Mutational analysis of a minibinder against a polymerase nucleotidyl transferase domain-containing protein

The target was a polymerase nucleotidyl transferase domain-containing protein from unclassified Candidatus Omnitrophota.

Target sequence: MAERRIEEAVNLIKGFLERRQIKVERVVIFGSYAKGNYTKDSDIDVGIVSESFEDKDIFQKAEMLKGLNWLLVERVNLPFDIVPISLEEWRQSSSLIVEFIKEGEVLSL

Starting binder sequence: DEEEERARLGFRFARREARLLIRYFRERGEGASSDRAKTMLRKIKERLEEAEEDADDPRDGSREAQWAVNTIENFLDEVERQ

All structures and effects reported here were computed with a structural model and, though plausible, have not been checked by experiment.

Variant 1 carried E5N in binder helix 1 and R36K in helix 2, and was predicted to bind about as tightly as the starting design, which remained the reference. N5 lost the salt bridge from E5 to target K66, suggesting that this pair contributed little. K36, like the arginine, lay against target L96 and paired with target E99.

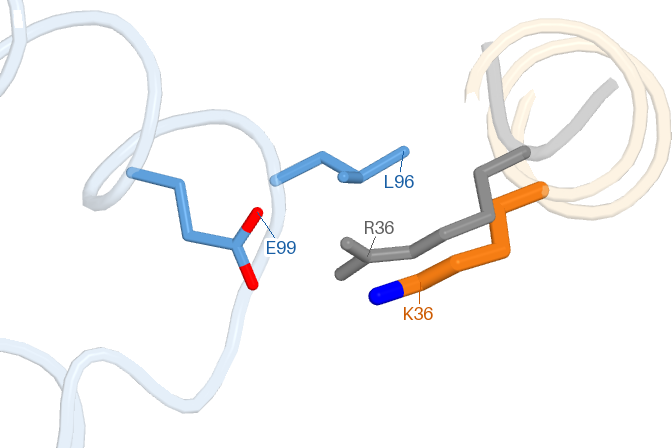
R36K beside target L96 and E99, with the old side chain in gray, the new one in orange and target residues in blue. Only one of the repeated predictions is pictured each time, with dashes for its possible hydrogen bonds; the discussion ignores those that don't recur across predictions.

Variant 2 combined R6A and F13I in helix 1, and the modelled interaction became much stronger. R6 had only grazed the target, whereas A6 sat against target E63 and K66. I13 kept the contacts with target I58 and A62 and exchanged target L65 for P84. Binder L9 shifted from target K66 onto A62 and L65, while salt bridges to target D45 and K35 were lost. The smaller side chains may have let the helix seat more closely, although neither mutation was tested alone. This variant became the reference.

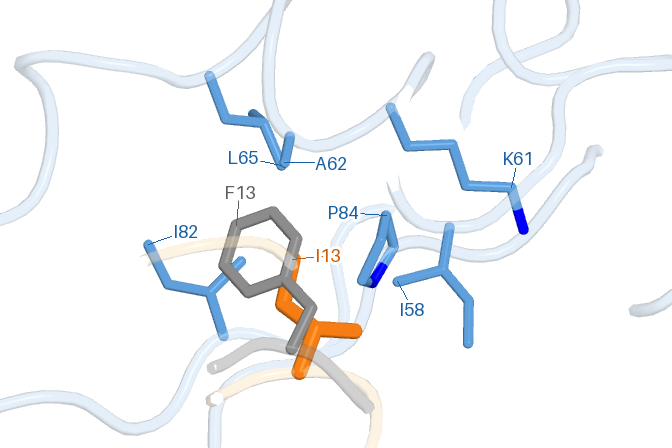
F13I among target I58, A62, L65 and P84.

Variant 3, R47Q in helix 2, was predicted to bind more tightly. The arginine had only brushed target D57 and F59. The glutamine packed against both and against target I58, whose backbone it hydrogen bonded, and binder E17 and I44 also reached that isoleucine. A shorter, neutral amide probably suited this exposed backbone better. R47Q was carried forward.

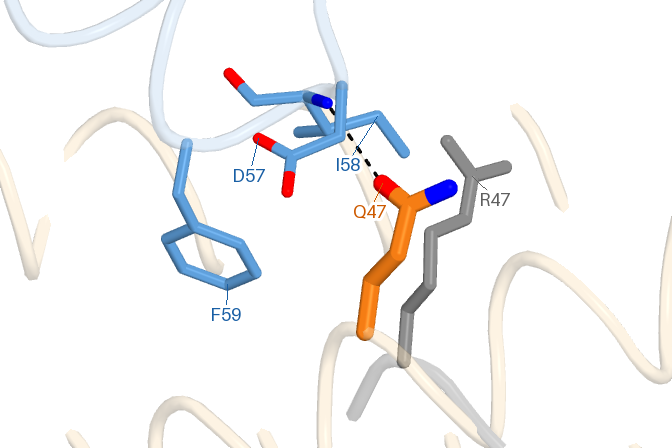
R47Q next to target D57, I58 and F59.

In variant 4, R36E and A51K in helix 2 left predicted binding essentially unchanged, and neither was kept. E36 still touched target L96 but lost the salt bridge to target E99, and K51 met target F59 as the alanine had. The charge pair therefore appeared dispensable, unless K51 compensated for it.

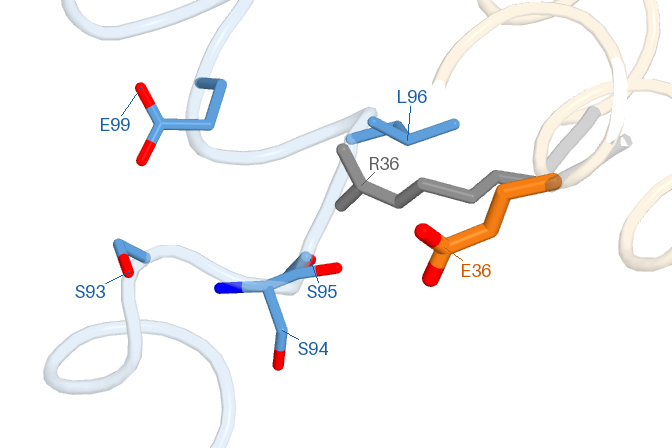
R36E near target L96 and E99.

With L20T in helix 1, variant 5 had a much weaker modelled interaction. L20 had spanned target F30 and F100, but the threonine reached only F100. A short, polar side chain presumably covered this aromatic patch poorly.

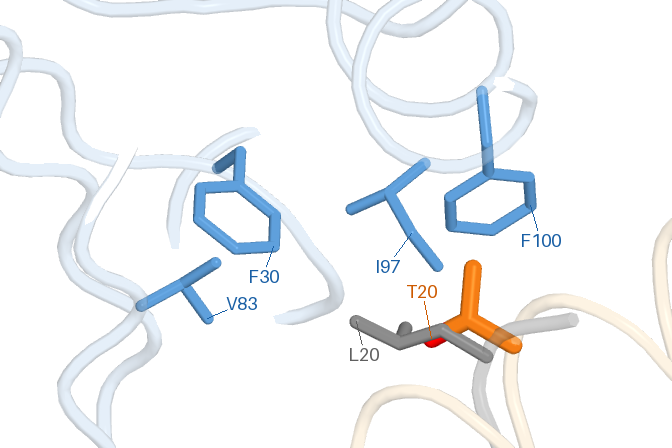
L20T with target F30, V83, I97 and F100.

Variant 6 paired L20T with M40E in helix 2 and was predicted to bind far more weakly than the reference. Contact with target F30 was again lost, and E40 only skimmed target S95 and L96, where the methionine had rested. L20T was sufficient to explain a large loss, leaving the effect of M40E unclear.

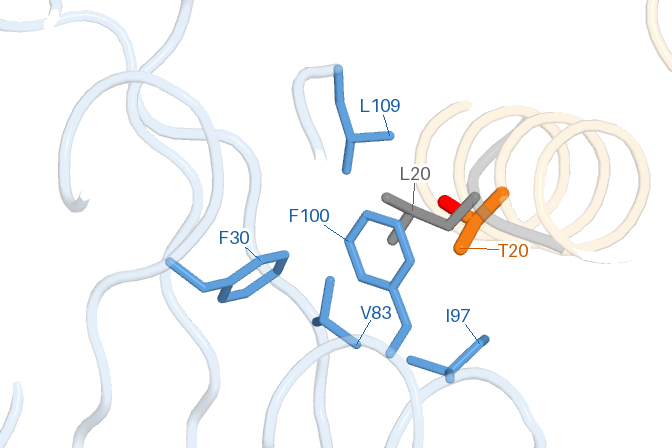
L20T in variant 6, with target F30, I97, F100 and L109.

Variant 7, S34A in helix 2, made no appreciable difference to the modelled interaction and was not retained. Neither side chain made lasting contact with the target.

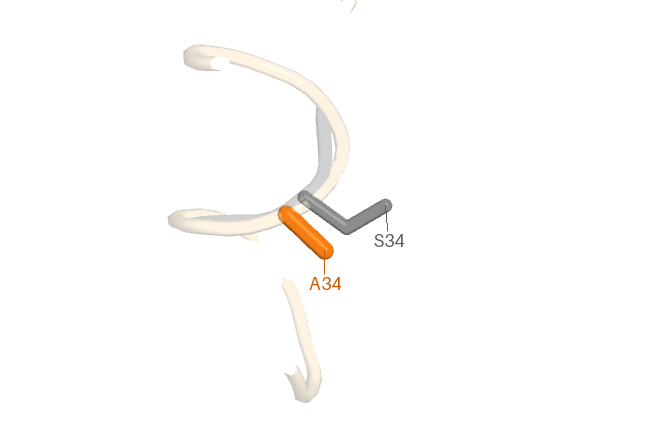
S34A, with no target residue near enough to be drawn.

Variant 8 carried M40E alone, and predicted binding stayed level with the reference, which was kept. The methionine's packing against target S95 and L96 disappeared without a stable replacement. That packing thus seemed to add little, which pointed to L20T as the cause of the loss in variant 6.

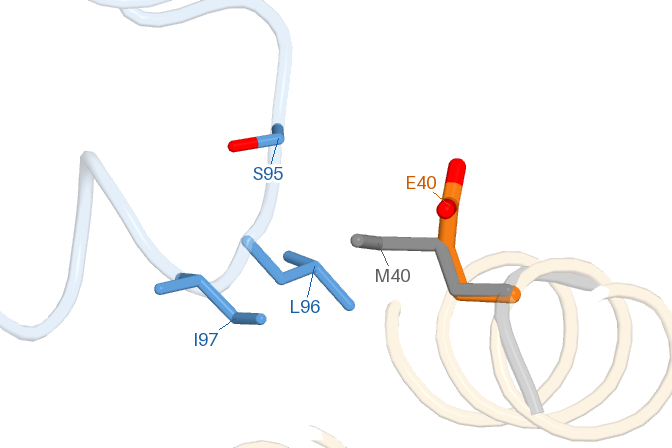
M40E beside target S95, L96 and I97.

Variant 9 introduced L9Y and L21F in helix 1 and R36W in helix 2, and the modelled interaction weakened sharply. In the reference, binder L9 lay on target A62 and L65, binder L21 on target L96 and I97, and binder R36 on target L96. The mutant could not be placed reliably, so its contacts offered no explanation. The three aromatic rings may have crowded the interface, but none could be singled out.

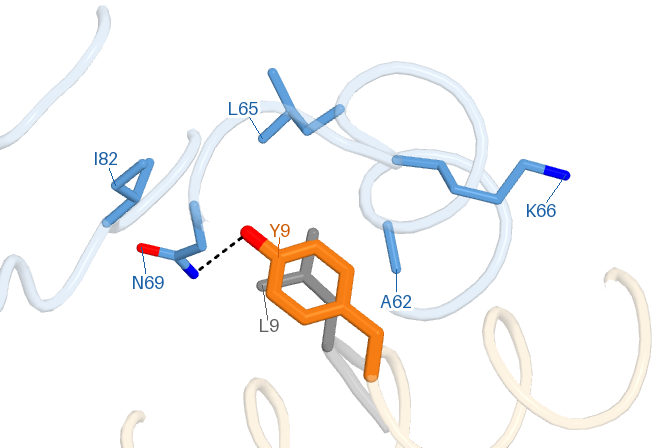
L9Y near target A62, L65, K66 and N69.

Variant 10, Y24F in helix 1, was predicted to bind much as the reference did and was set aside. The ring stayed against target L96 and F100, while the hydrogen bond to target E99 went with the hydroxyl. That bond was apparently worth little.

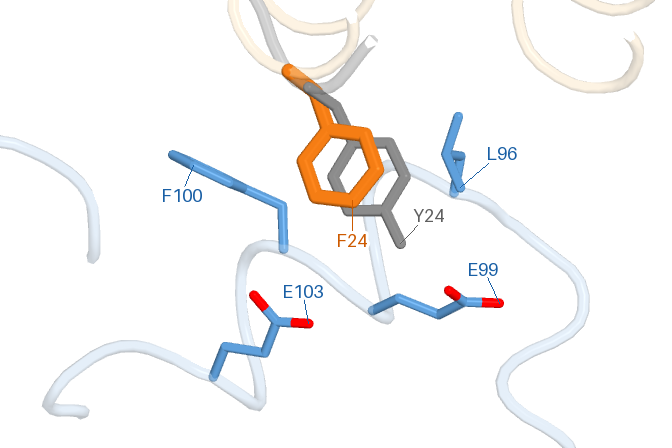
Y24F with target L96, E99, F100 and E103.

Variant 11 brought together F11I and L20F in helix 1 and I44V in helix 2, and was predicted to bind more weakly. I11 and V44 preserved the contacts with target F59 and I58, respectively. F20 touched target I97 and F100 but not F30, and binder Y24 lost its hold on target F100. These changes implicated the ring at position 20, although the two smaller side chains may also have contributed.

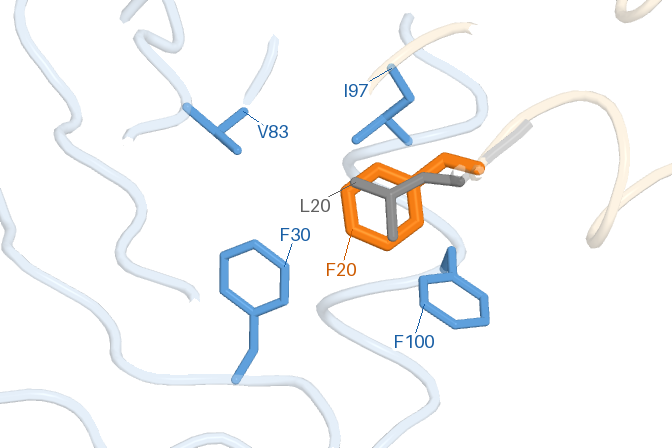
L20F among target F30, V83, I97 and F100.

For variant 12, E5Y in helix 1, the modelled interaction was about the same, and the reference stood. E5 made only glancing contact with target G67 and W70, and the tyrosine found no steady partner, consistent with a peripheral position.

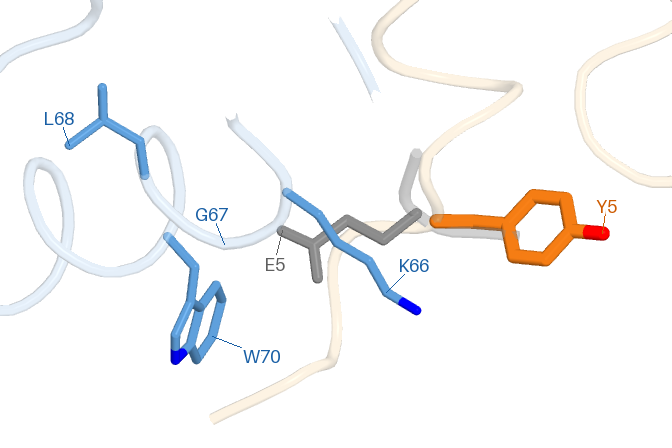
E5Y near target K66, G67 and W70.

In variant 13, the helix 1 mutations L9F, R12G and R16Y weakened the modelled interaction. F9 added contact with target N69, and G12 lost the arginine's marginal contacts. Y16 lay along target D81, I82 and V83, but replaced the salt bridge to target D45 with a hydrogen bond. Removing positive charge near these aspartates, or placing glycine within a helix, may have outweighed the extra packing.

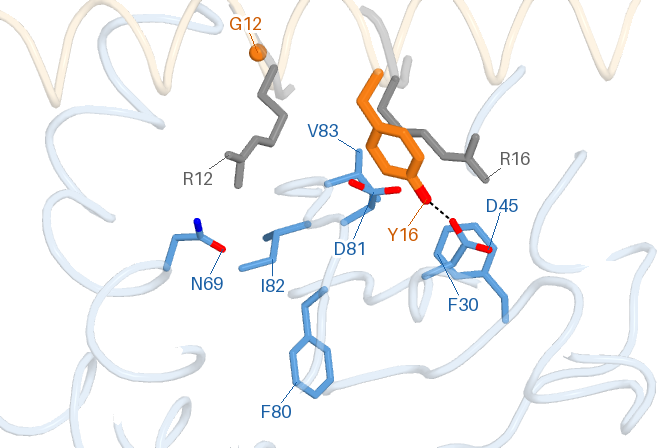
R16Y and R12G with target D45, N69, D81, I82 and V83.

Variant 14, with L21I in helix 1 and M40E and A51K in helix 2, was predicted to bind more tightly. I21 retained the contacts with target L96 and I97, and K51 the one with target F59. This time E40 settled against target S95 and L96 and hydrogen bonded to the latter's backbone, while binder Y24 gained packing and a hydrogen bond with target E103. M40E alone and A51K alongside R36E had been neutral, so the gain may have come from L21I or from the combination. All three mutations entered the reference.

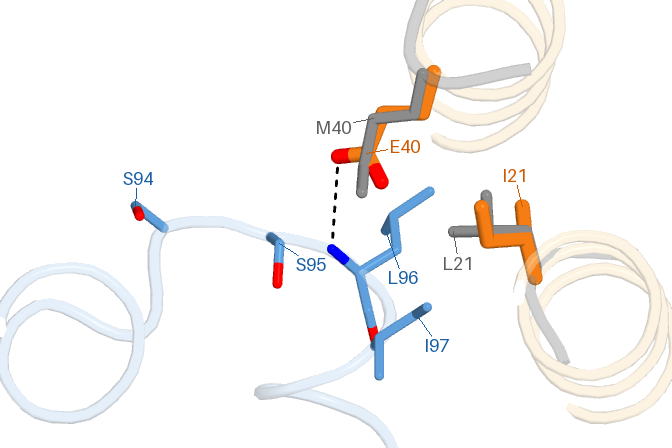
M40E and L21I beside target S94, S95, L96 and I97.

Variant 15 added A6G in helix 1 and L48F in helix 2, and the modelled interaction became weaker. G6 lost most of the alanine's contact with target E63 and K66. F48 met target F59 as the leucine had, but binder E50 came near the similarly charged target D57. The missing methyl group, a more flexible helix or this repulsion could each have been responsible.

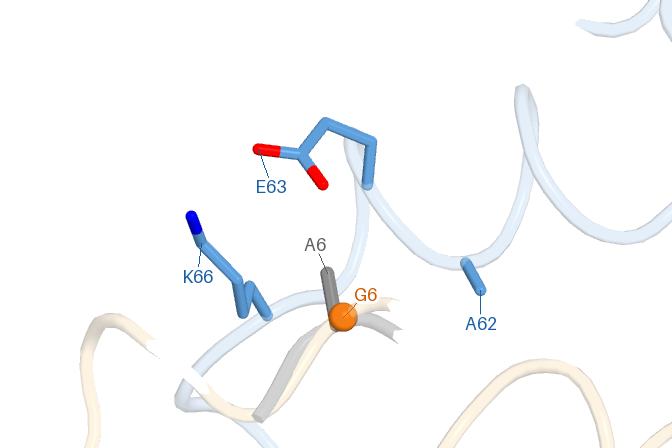
A6G next to target A62, E63 and K66.

Variant 16, R28I in helix 1, had little effect on predicted binding and was not adopted. The salt bridge to target E103 vanished, while binder R12 gained one to target D81 and a hydrogen bond to the backbone of target F80, possibly offsetting the loss.

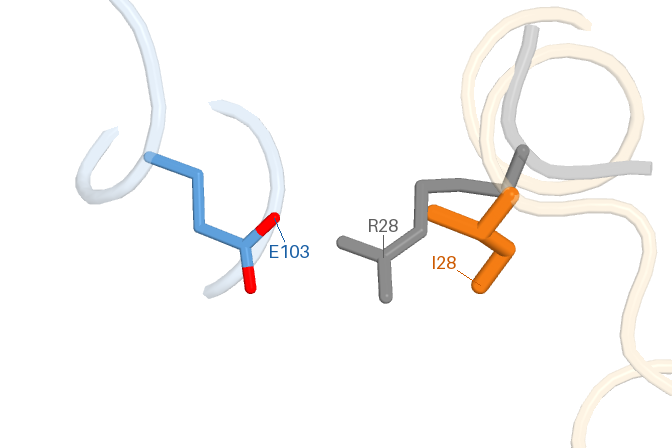
R28I near target E103.

Variant 17 combined E17Y and L20Y in helix 1 with L48A in helix 2, and was predicted to bind more weakly. Y17 extended from target I97 to I58, V83 and P84, hydrogen bonding to the proline's backbone. Y20 kept target F30 and F100 and hydrogen bonded to target D45, which lost its salt bridge with binder R16. A48 scarcely reached target F59. These losses may have cost more than the tyrosines supplied.

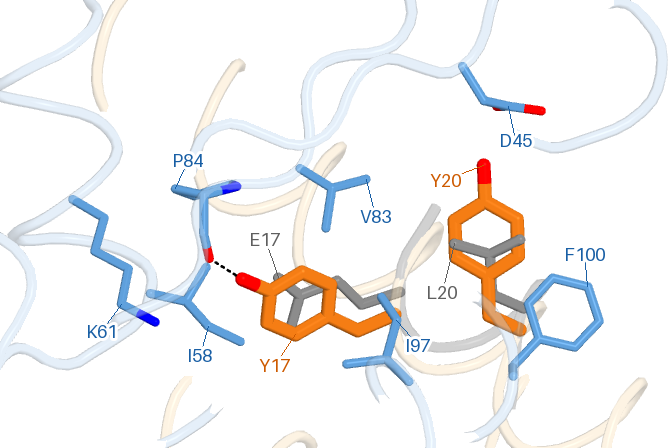
L20Y and E17Y with target D45, I58, V83, P84, I97 and F100.

The best design was variant 14, which carried R6A, F13I, L21I, M40E, R47Q and A51K. Its interface was modelled with confidence, and it was predicted to bind far more tightly than the starting design.

Final binder sequence: DEEEEAARLGFRIARREARLIIRYFRERGEGASSDRAKTELRKIKEQLEEKEEDADDPRDGSREAQWAVNTIENFLDEVERQ

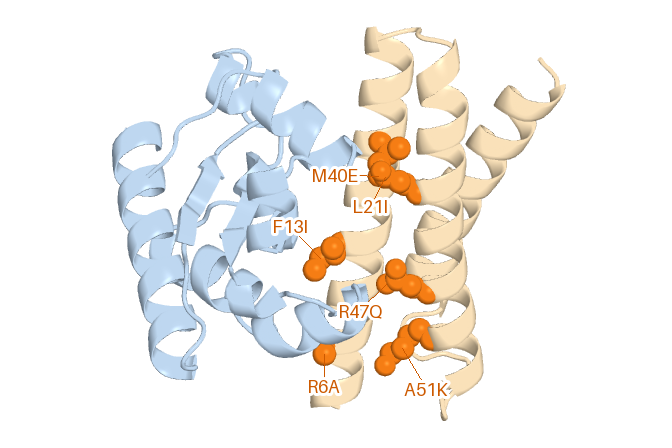
The final complex, with the target in pale blue, the binder in pale orange and side chains that differ from the start as orange spheres.

Overall, the predictions favored compact aliphatic side chains along binder helix 1: alanine at position 6 against target E63 and K66, leucine at 9 and isoleucine at 13 around target A62, and isoleucine at 21 on target L96 and I97. The clearest single preferences were leucine at 20, spanning target F30 and F100, and glutamine at 47, bonding to the backbone of target I58. Combined mutations gave less direct support for arginine at 16 near target D45 and D81, glutamate at 40 by the backbone of target L96, and leucine at 48 on target F59. Either tyrosine or phenylalanine served at 24, and binder positions 5, 28, 34 and 36 tolerated some change. The predictions disfavored threonine at 20 and, in combinations, glycine within helix 1 and new aromatic rings at the center of the interface, even where those rings added contacts.